Client: The site on this AMP-binding protein from a Syntrophomonadaceae bacterium mixes many acidic side chains with a few basic and hydrophobic ones. How can a nanobody cover it without burying unpaired charges?

The target sequence is: MQSENLAAMIHSQVRKYADRKQNALHYKEGDEWKGISWKEFGERIDNAAKGLLELGAKEGEMIAIYSENRPEWVICDYAIMSIKCATVAIYATNTAEQAEYIVDDSRSKIIFVDGQYQYDNVMKFYKGNTKIGRVIVFDKSVKIDENDEHIMYIDDLYELGRKSKKDA

The starting nanobody is: EVKLVESGGGLVQPGGSLRLSCAASGSNFRRLTVGWYRQTPGKQRDLVADIFMIGLTDYGDSVKGRFTISRDNTKNTVYLQMNSLKPEDTAVYYCYGYRAGGPPYWGQGTQVTVSS

In silico complex, binder last:
């Protein structure tokens, strides 16, 4: 089965369950379990996908995700597939040098990072020899360079997608 | 906390032009979506235009091609250039701004009147 078929199956599930307020995902935040409804899950995927198109993602490109397992990882992986791109996974524990090698080898222009460790590592090579021109941060507690418009939080990507008139 | 102050409103003849400015203070302006709504008495506020932090613009249908929004991040200011003004453009124009996931901020408004 090709990745396009998996993305289409997920979008079909979202349409089927959107009105039922059932959760598509559960995750742990501290000691508490939280849920994301099928409707919210589908909206975030669509908005992330449209946001990536606004950032210049093109069919066939690789987009890196440097993160632990979390809801945003899954959402962005499906968003990447839905715009006919491919995810390059970088283990959250990889060093800056390992992450740089993977980004350079994949020619990725866009990278998602989880927390402060991954963000700080990417900043060591971000404006160097790699093609990375966009950094999107999952964890809102990460201290980013607020004056660099090429760095944004995941909520900024969702908002960009919501405002976009592109189709994903 | 963000404070927004509009200027540039006034009286103009049909077919004329006007430029509105909105100066922002407080939060990091670069991260805001900023723009303009307008309101006539007894009606809801309607989107005129806004501009996202990386430059994506959105316009209300009635102003497309006539109005242009821009931002100057070094001056923390958003501008609305209004050309080919019509009597139906008469309204109070409100500057607004927000960060993704955050509450909106509104200015106090500036009157634009297009004489018939």
């Amino acid at each position: 089965m090709q990745s396009e078929n998996l993305a289409a199956m997920i979008h079909s599930q979202v349409r089927k369950y959107a009105d039922r307020k059932q959760n598509a995902l559960h995750y742990k935040e501290g000691d508490e379990w939280k849920g994301i409804s099928w409707k919210e899950f589908g909206e975030r995927i669509d908005n992330a996908a449209k946001g990536l198109l606004e950032l210049g993602a093109k069919e066939g490109e690789m987009i890196a995700i440097y993160s632990e397992n979390r809801p945003e990882w899954v959402i962005c992986d499906y968003a990447i597939m839905s715009i006919k791109c491919a995810t390059v996974a970088i283990y959250a524990t990889n060093t800056a040098e390992q992450a740089e090698y993977i980004v350079d080898d994949s020619r990725s222009k866009i990278i998602f990072v989880d927390g402060q460790y991954q963000y700080d590592n990417v900043m060591k090579f971000y404006k160097g020899n790699t093609k990375i021109g966009r950094v999107i941060v999952f964890d809102k507690s990460v201290k980013i360079d607020e004056n660099d418009e090429h760095i944004m939080y995941i909520d900024d990507l969702y908002e960009l997608g919501r405002k976009s008139k592109k189709d994903a | 906390e963000v404070k927004l102050v509009e200027s540039g409103g006034g009286l103009v003849q049909p077919g004329g032009s006007l430029r509105l400015s909105c100066a922002a203070s407080g939060s990091n302006f670069r991260r805001l979506t900023v723009g303009w709504y307008r309101q006539t008495p007894g009606k809801q506020r309607d989107l005129v235009a806004d501009i996202f932090m990386i430059g994506l613009t959105d316009y209300g249908d009635s102003v497309k091609g006539r109005f242009t929004i821009s931002r100057d991040n070094t001056k923390n200011t958003v501008y609305l250039q209004m050309n080919s003004l019509k009597p139906e453009d008469t309204a109070v124009y409100y500057c607004y701004g927000y960060r993704a996931g955050g509450p909106p901020y509104w200015g106090q408004g500036t009157q634009v009147t297009v004489s018939s």

Consultant: Polar groups that lose their water need new partners, and nonpolar surfaces need matching shapes. All structures and binding effects here are computed estimates that would need experimental confirmation.

Numbering is sequential along each chain, with no antibody scheme. Mutations are always in the binder, and residues numbered above 116 are always the target's. Initially, CDR1 faces the loop around E146, while CDR2 and CDR3 meet the helix around E159. Each trial modifies the reference, the best design so far, and is compared with it.

Client: Does T33D/L56N compromise recognition of the target?

Consultant: Yes, predicted recognition is severely compromised, and no reliable pose emerges. T33 in CDR1 only grazes K163, but L56 in CDR2 rests against the target's E54, L160 and K163. Losing that nonpolar cover may be costly, though the aspartate could also be responsible.

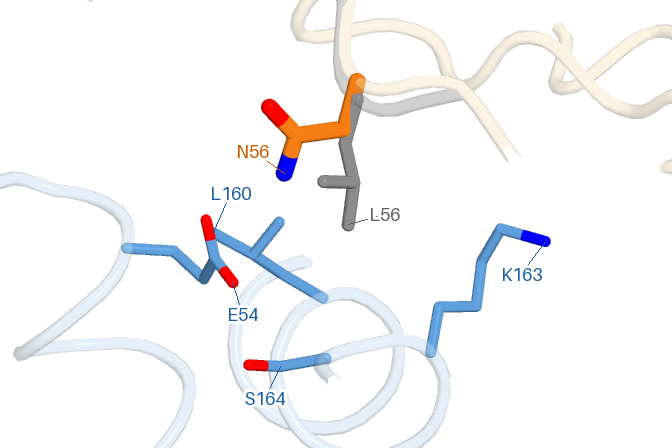
L56N, laid onto the earlier pose, appears with target E54, L160 and K163, with the old side chain gray, the new one orange and target residues blue. These views use one predicted model apiece and draw its polar contacts as dashes; the text goes by what most predictions agree on, which may be fewer bonds.

Client: Does F52L leave the target bound more firmly?

Consultant: Yes, more firmly in the prediction, so it becomes the reference. In CDR2, leucine keeps phenylalanine's contacts with E159, L160 and K163 but gives up D156. The binder's D58 gains a salt bridge to K163, which may explain the advantage.

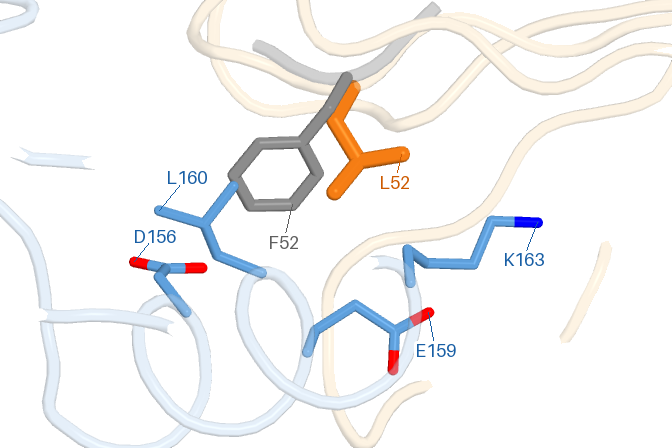
F52L is shown with target D156, E159, L160 and K163.

Client: How do you rate R31N/L52D/A100N?

Consultant: Very harmful, most likely, with no dependable pose predicted. In the reference, R31 in CDR1 pairs with E146 and hydrogen-bonds to the surrounding backbone, while A100 in CDR3 touches D155 and E159. The mutations remove a positive charge, put a negative one near E159 and enlarge a small residue. Any of these could hurt.

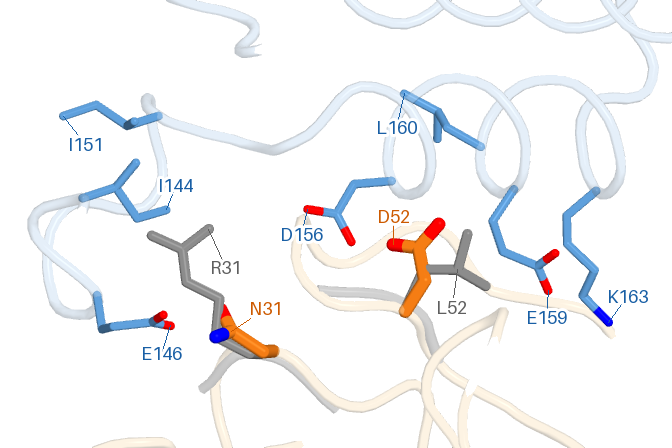
R31N/L52D is laid onto the earlier pose near target E146, I151, E159 and L160.

Client: In what direction would L52F/Y98R move binding?

Consultant: Downward, by prediction. Y98 in CDR3 both lies against E159 and hydrogen-bonds to it, whereas arginine offers a salt bridge. F52 regains D156, but both it and D58 lose touch with K163. The new charge pair does not rescue the combination.

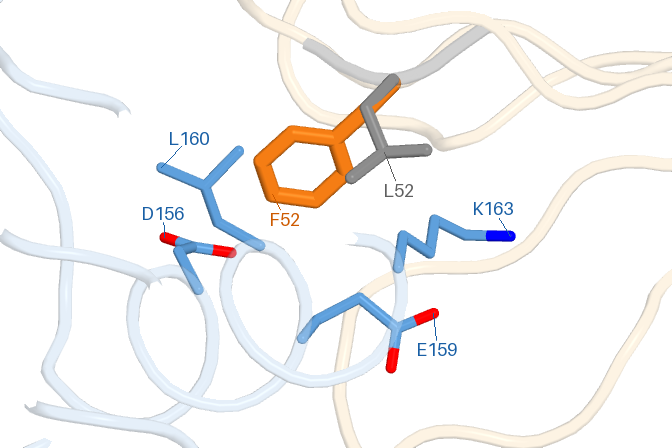
L52F is shown beside target D156, E159, L160 and K163.

Client: What is the expected effect of L56V?

Consultant: It is expected to diminish binding. Valine still touches L160 but loses the target's E54 and K163. Both side chains are hydrophobic, so leucine's extra reach appears to matter.

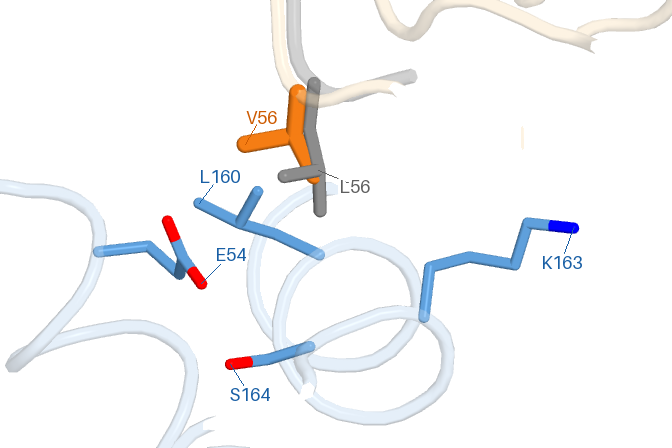
L56V is shown with target E54, L160, K163 and S164.

Client: Does S27Q/I54T/R99Y improve or worsen binding?

Consultant: It improves predicted binding, and all three mutations join F52L in the reference. Q27 in CDR1 just brushes E146, and T54 in CDR2 keeps isoleucine's contact with L160. Y99 in CDR3 gives up arginine's salt bridge to E146 and finds no steady partner.

Meanwhile, the binder's R30 gains hydrogen bonds to the backbone of E146 and D148, as R31 loses those to D145 and E146. That rearrangement may help, but no single mutation can take the credit.

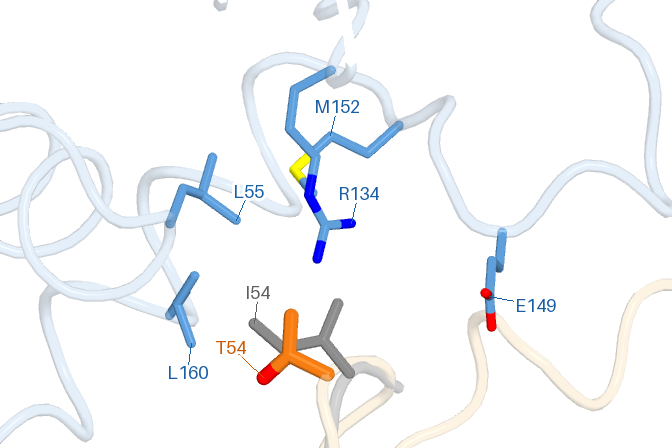
I54T is shown with target L55, M152 and L160.

Client: Does L56H compromise recognition?

Consultant: Yes, severely in the model. Like valine, histidine retains only L160 from leucine's contacts. Its flat, polar ring seems a poor fit between that leucine and the carbon chains of the target's E54 and K163.

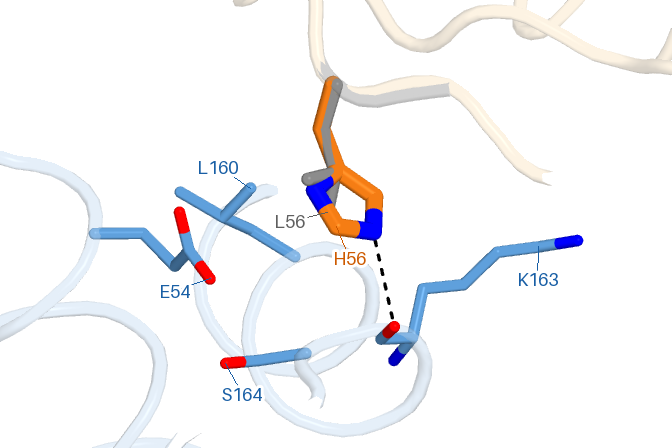
L56H is shown beside target E54, L160, K163 and S164.

Client: Would N28P/L52F hold the target more firmly?

Consultant: Yes, more firmly as computed, making this the reference. P28 in CDR1 touches E146 as asparagine did, and the restored F52 adds D156 to leucine's contacts. R30 and R31 both gain salt bridges to E146, while D58 loses its bridge to K163.

Proline may stiffen the loop in a useful shape. Since leucine won earlier at binder position 52, either the preference there depends on context or proline outweighs a cost.

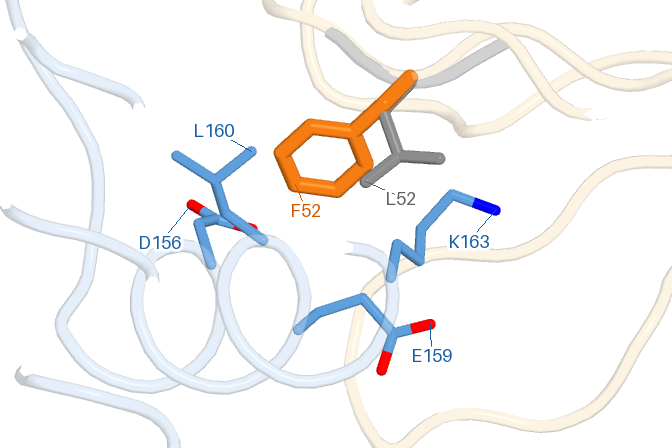
L52F is drawn against target D156, E159, L160 and K163.

Client: What is your rating of R30K/Y98K?

Consultant: Most likely very harmful, and the prediction settles on no trustworthy pose. R30 now pairs with E146 and hydrogen-bonds to the backbone of E146, D148 and I151. Lysine keeps the charge but lacks arginine's broad array of hydrogen-bond donors. Y98K also removes the ring against E159, so the cause is unresolved.

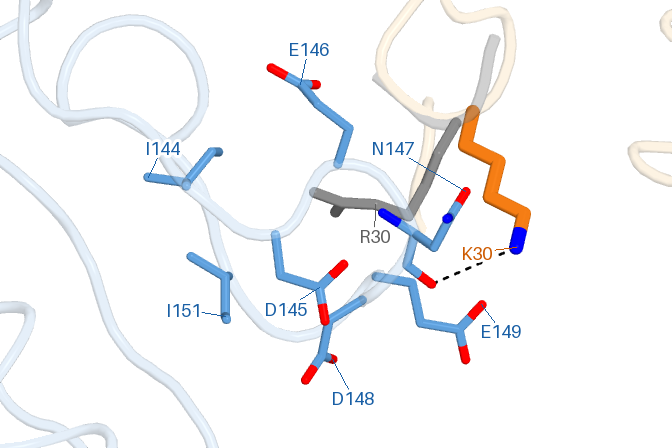
R30K is shown with target E146, D148, E149 and I151.

Client: Which way would P28E/D50T/Y98D move binding?

Consultant: Sharply downward in the prediction, leaving no credible pose. Acids replace the residues touching E146 and E159, inviting repulsion. D50T also removes a salt bridge from the edge of CDR2 to K163.

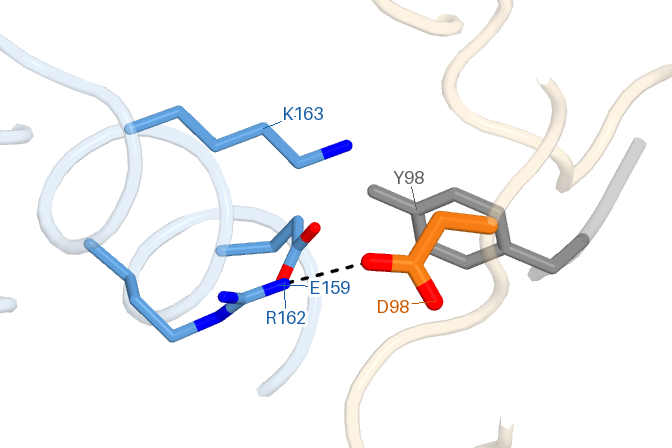
Y98D is shown with target E159, R162 and K163.

Client: Briefly, what should I expect from D50T/L56G/Y98F?

Consultant: Greatly diminished binding is expected, with the pose again uncertain. The mutations remove the carboxylate paired with K163, the leucine covering L160 and the hydroxyl bonded to E159. Their separate costs cannot be told apart.

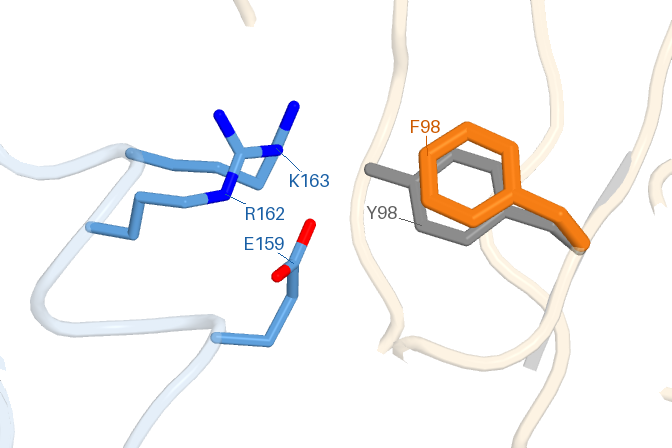
Y98F is laid onto the earlier pose beside target E159, R162 and K163.

Client: Is R31Y better or worse for binding?

Consultant: Far worse by prediction, with no convincing pose. In the reference, R31 bridges to both E146 and D156 and lies against Y153. Tyrosine cannot form those salt bridges, which suggests that this position needs arginine's link between loop and helix.

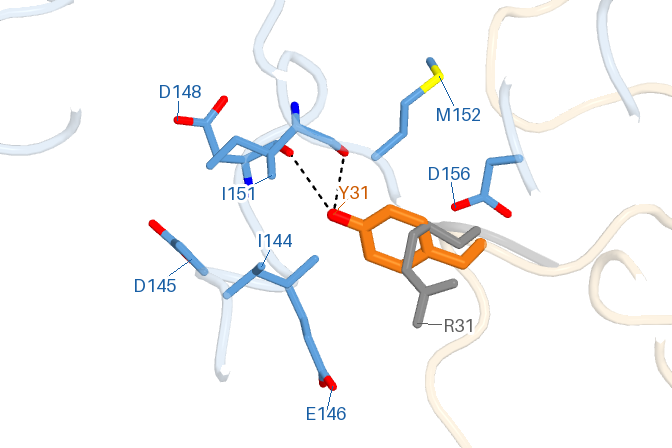
R31Y is shown with target E146, I151 and D156.

Client: Does R30N/R31M impair recognition?

Consultant: Yes, modelled recognition suffers badly, and no pose can be trusted. Asparagine is polar but short, and methionine is long but donates no side-chain hydrogen bonds. Neither can replace the arginines' salt bridges to E146.

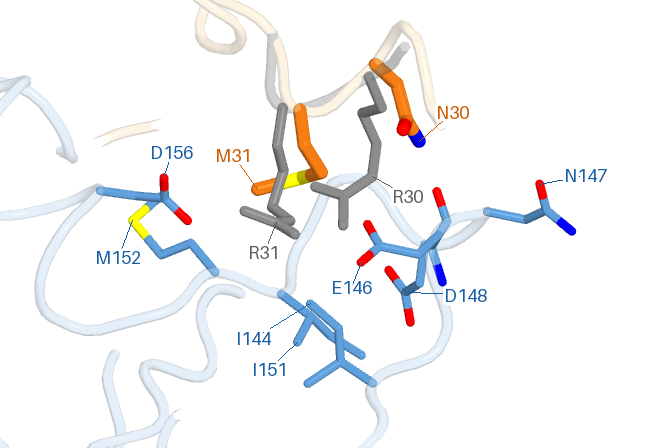
R30N/R31M is laid onto the earlier pose near target E146, D148, I151 and D156.

Client: Is the target held more firmly with F52P/L56F?

Consultant: No, much less firmly in the model. P52 keeps only K163, abandoning D156, E159 and L160. F56 leaves the target's E54 and L160 for S164 and K165, while still touching K163. The binder's T54 also loses L160, so CDR2 seems to slip off its hydrophobic foothold.

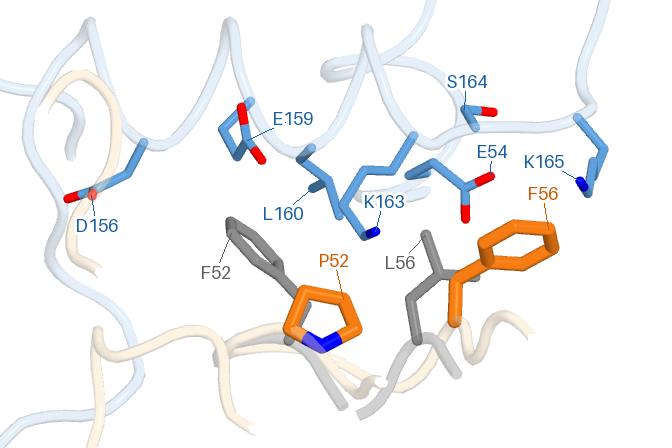
F52P/L56F is shown with target L160, K163, S164 and K165.

Client: How would you rate R30K/L56F?

Consultant: Very harmful to predicted binding. K30 trades arginine's network for contact with N147 and a hydrogen bond to its backbone. F56 keeps leucine's partners and adds S164, and A100 gains D156, but the binder's T54 loses L160. The extra contacts apparently cannot offset the losses.

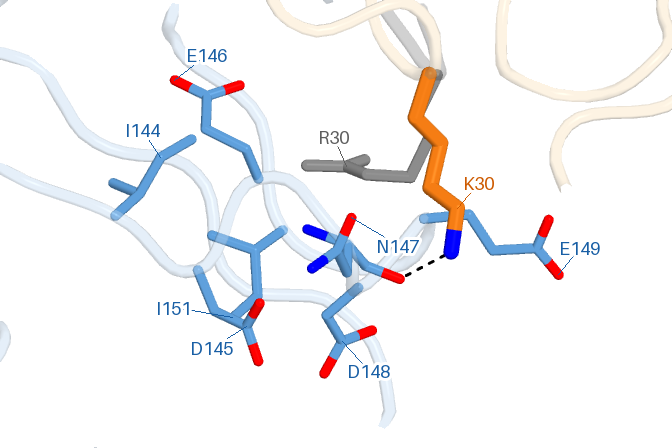
R30K is shown beside target E146, N147, D148 and I151.

Client: Where would R31K/Y98F take binding?

Consultant: Steeply downward, as computed. K31 touches E146 and bonds to the backbone of D148 and I151, but lacks both of arginine's salt bridges. R30 also loses its bonds to E146 and D148. F98 stays against E159 without the hydrogen bond. Even these conservative changes together disrupt the polar network.

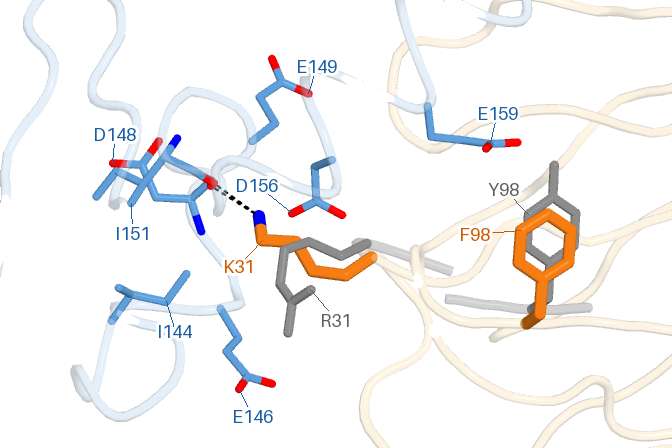
R31K/Y98F is shown with target E146, D148, I151, D156 and E159.

Client: What effect is expected from R30N/M53R/T54V?

Consultant: Much weaker binding is expected. N30 keeps only a hydrogen bond to the E146 backbone. In CDR2, M53 lies against M152 and D156, whereas R53 bonds to the E149 backbone and approaches the like-charged R134. V54 loses L160, and F52 loses D156. New bonds from T33 to E159 and D58 to K163 apparently do not compensate.

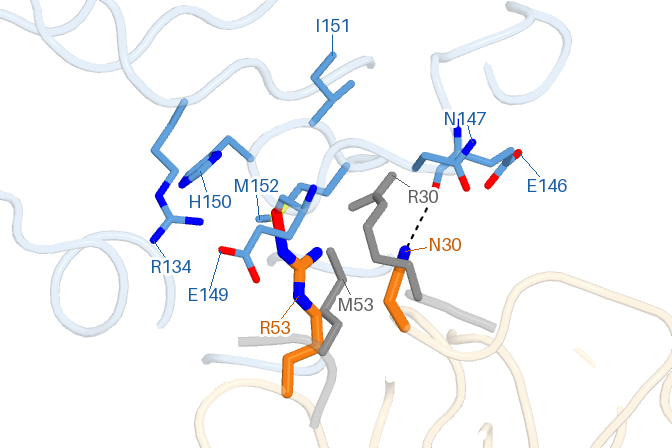
R30N/M53R is shown with target R134, E146, E149 and M152.

Client: Which design is best overall?

Consultant: The one carrying S27Q/N28P/I54T/R99Y, with F52 restored. Its predicted binding is far better than the starting design's, and its modelled interface is confident.

Its sequence is: EVKLVESGGGLVQPGGSLRLSCAASGQPFRRLTVGWYRQTPGKQRDLVADIFMTGLTDYGDSVKGRFTISRDNTKNTVYLQMNSLKPEDTAVYYCYGYYAGGPPYWGQGTQVTVSS

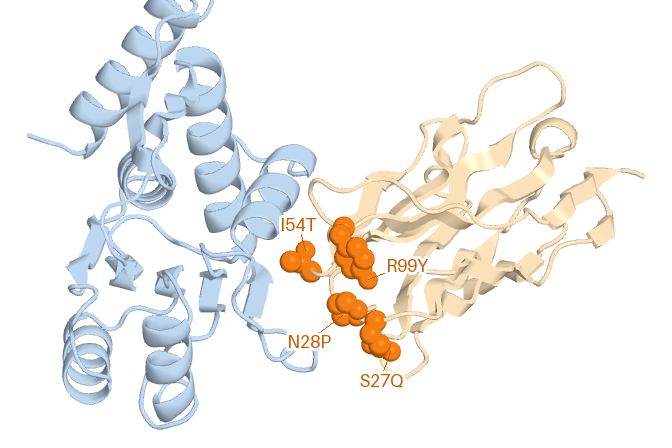
The final complex shows the target in pale blue, the binder in pale orange and side chains that differ from the start as orange spheres.

Client: What does this target want from a binder?

Consultant: The predictions favor arginines at binder positions 30 and 31, addressing the E146 loop's charges and backbone and reaching D156. Along the helix, they favor phenylalanine or leucine at 52, methionine at 53 and leucine at 56, covering M152, L160 and K163. The best design also pairs D50 with K163, D58 with K165 and Y98 with E159, and keeps A100 small.

The evidence is most direct for R31 and L56, where single mutations weaken predicted binding. Q27, P28, T54 and Y99 are supported only in combinations. The predictions argue against shortening L56 or giving it a ring and, more tentatively, against swapping the CDR1 arginines for lysine, placing acids near E146 or E159, or bringing a positive charge toward R134.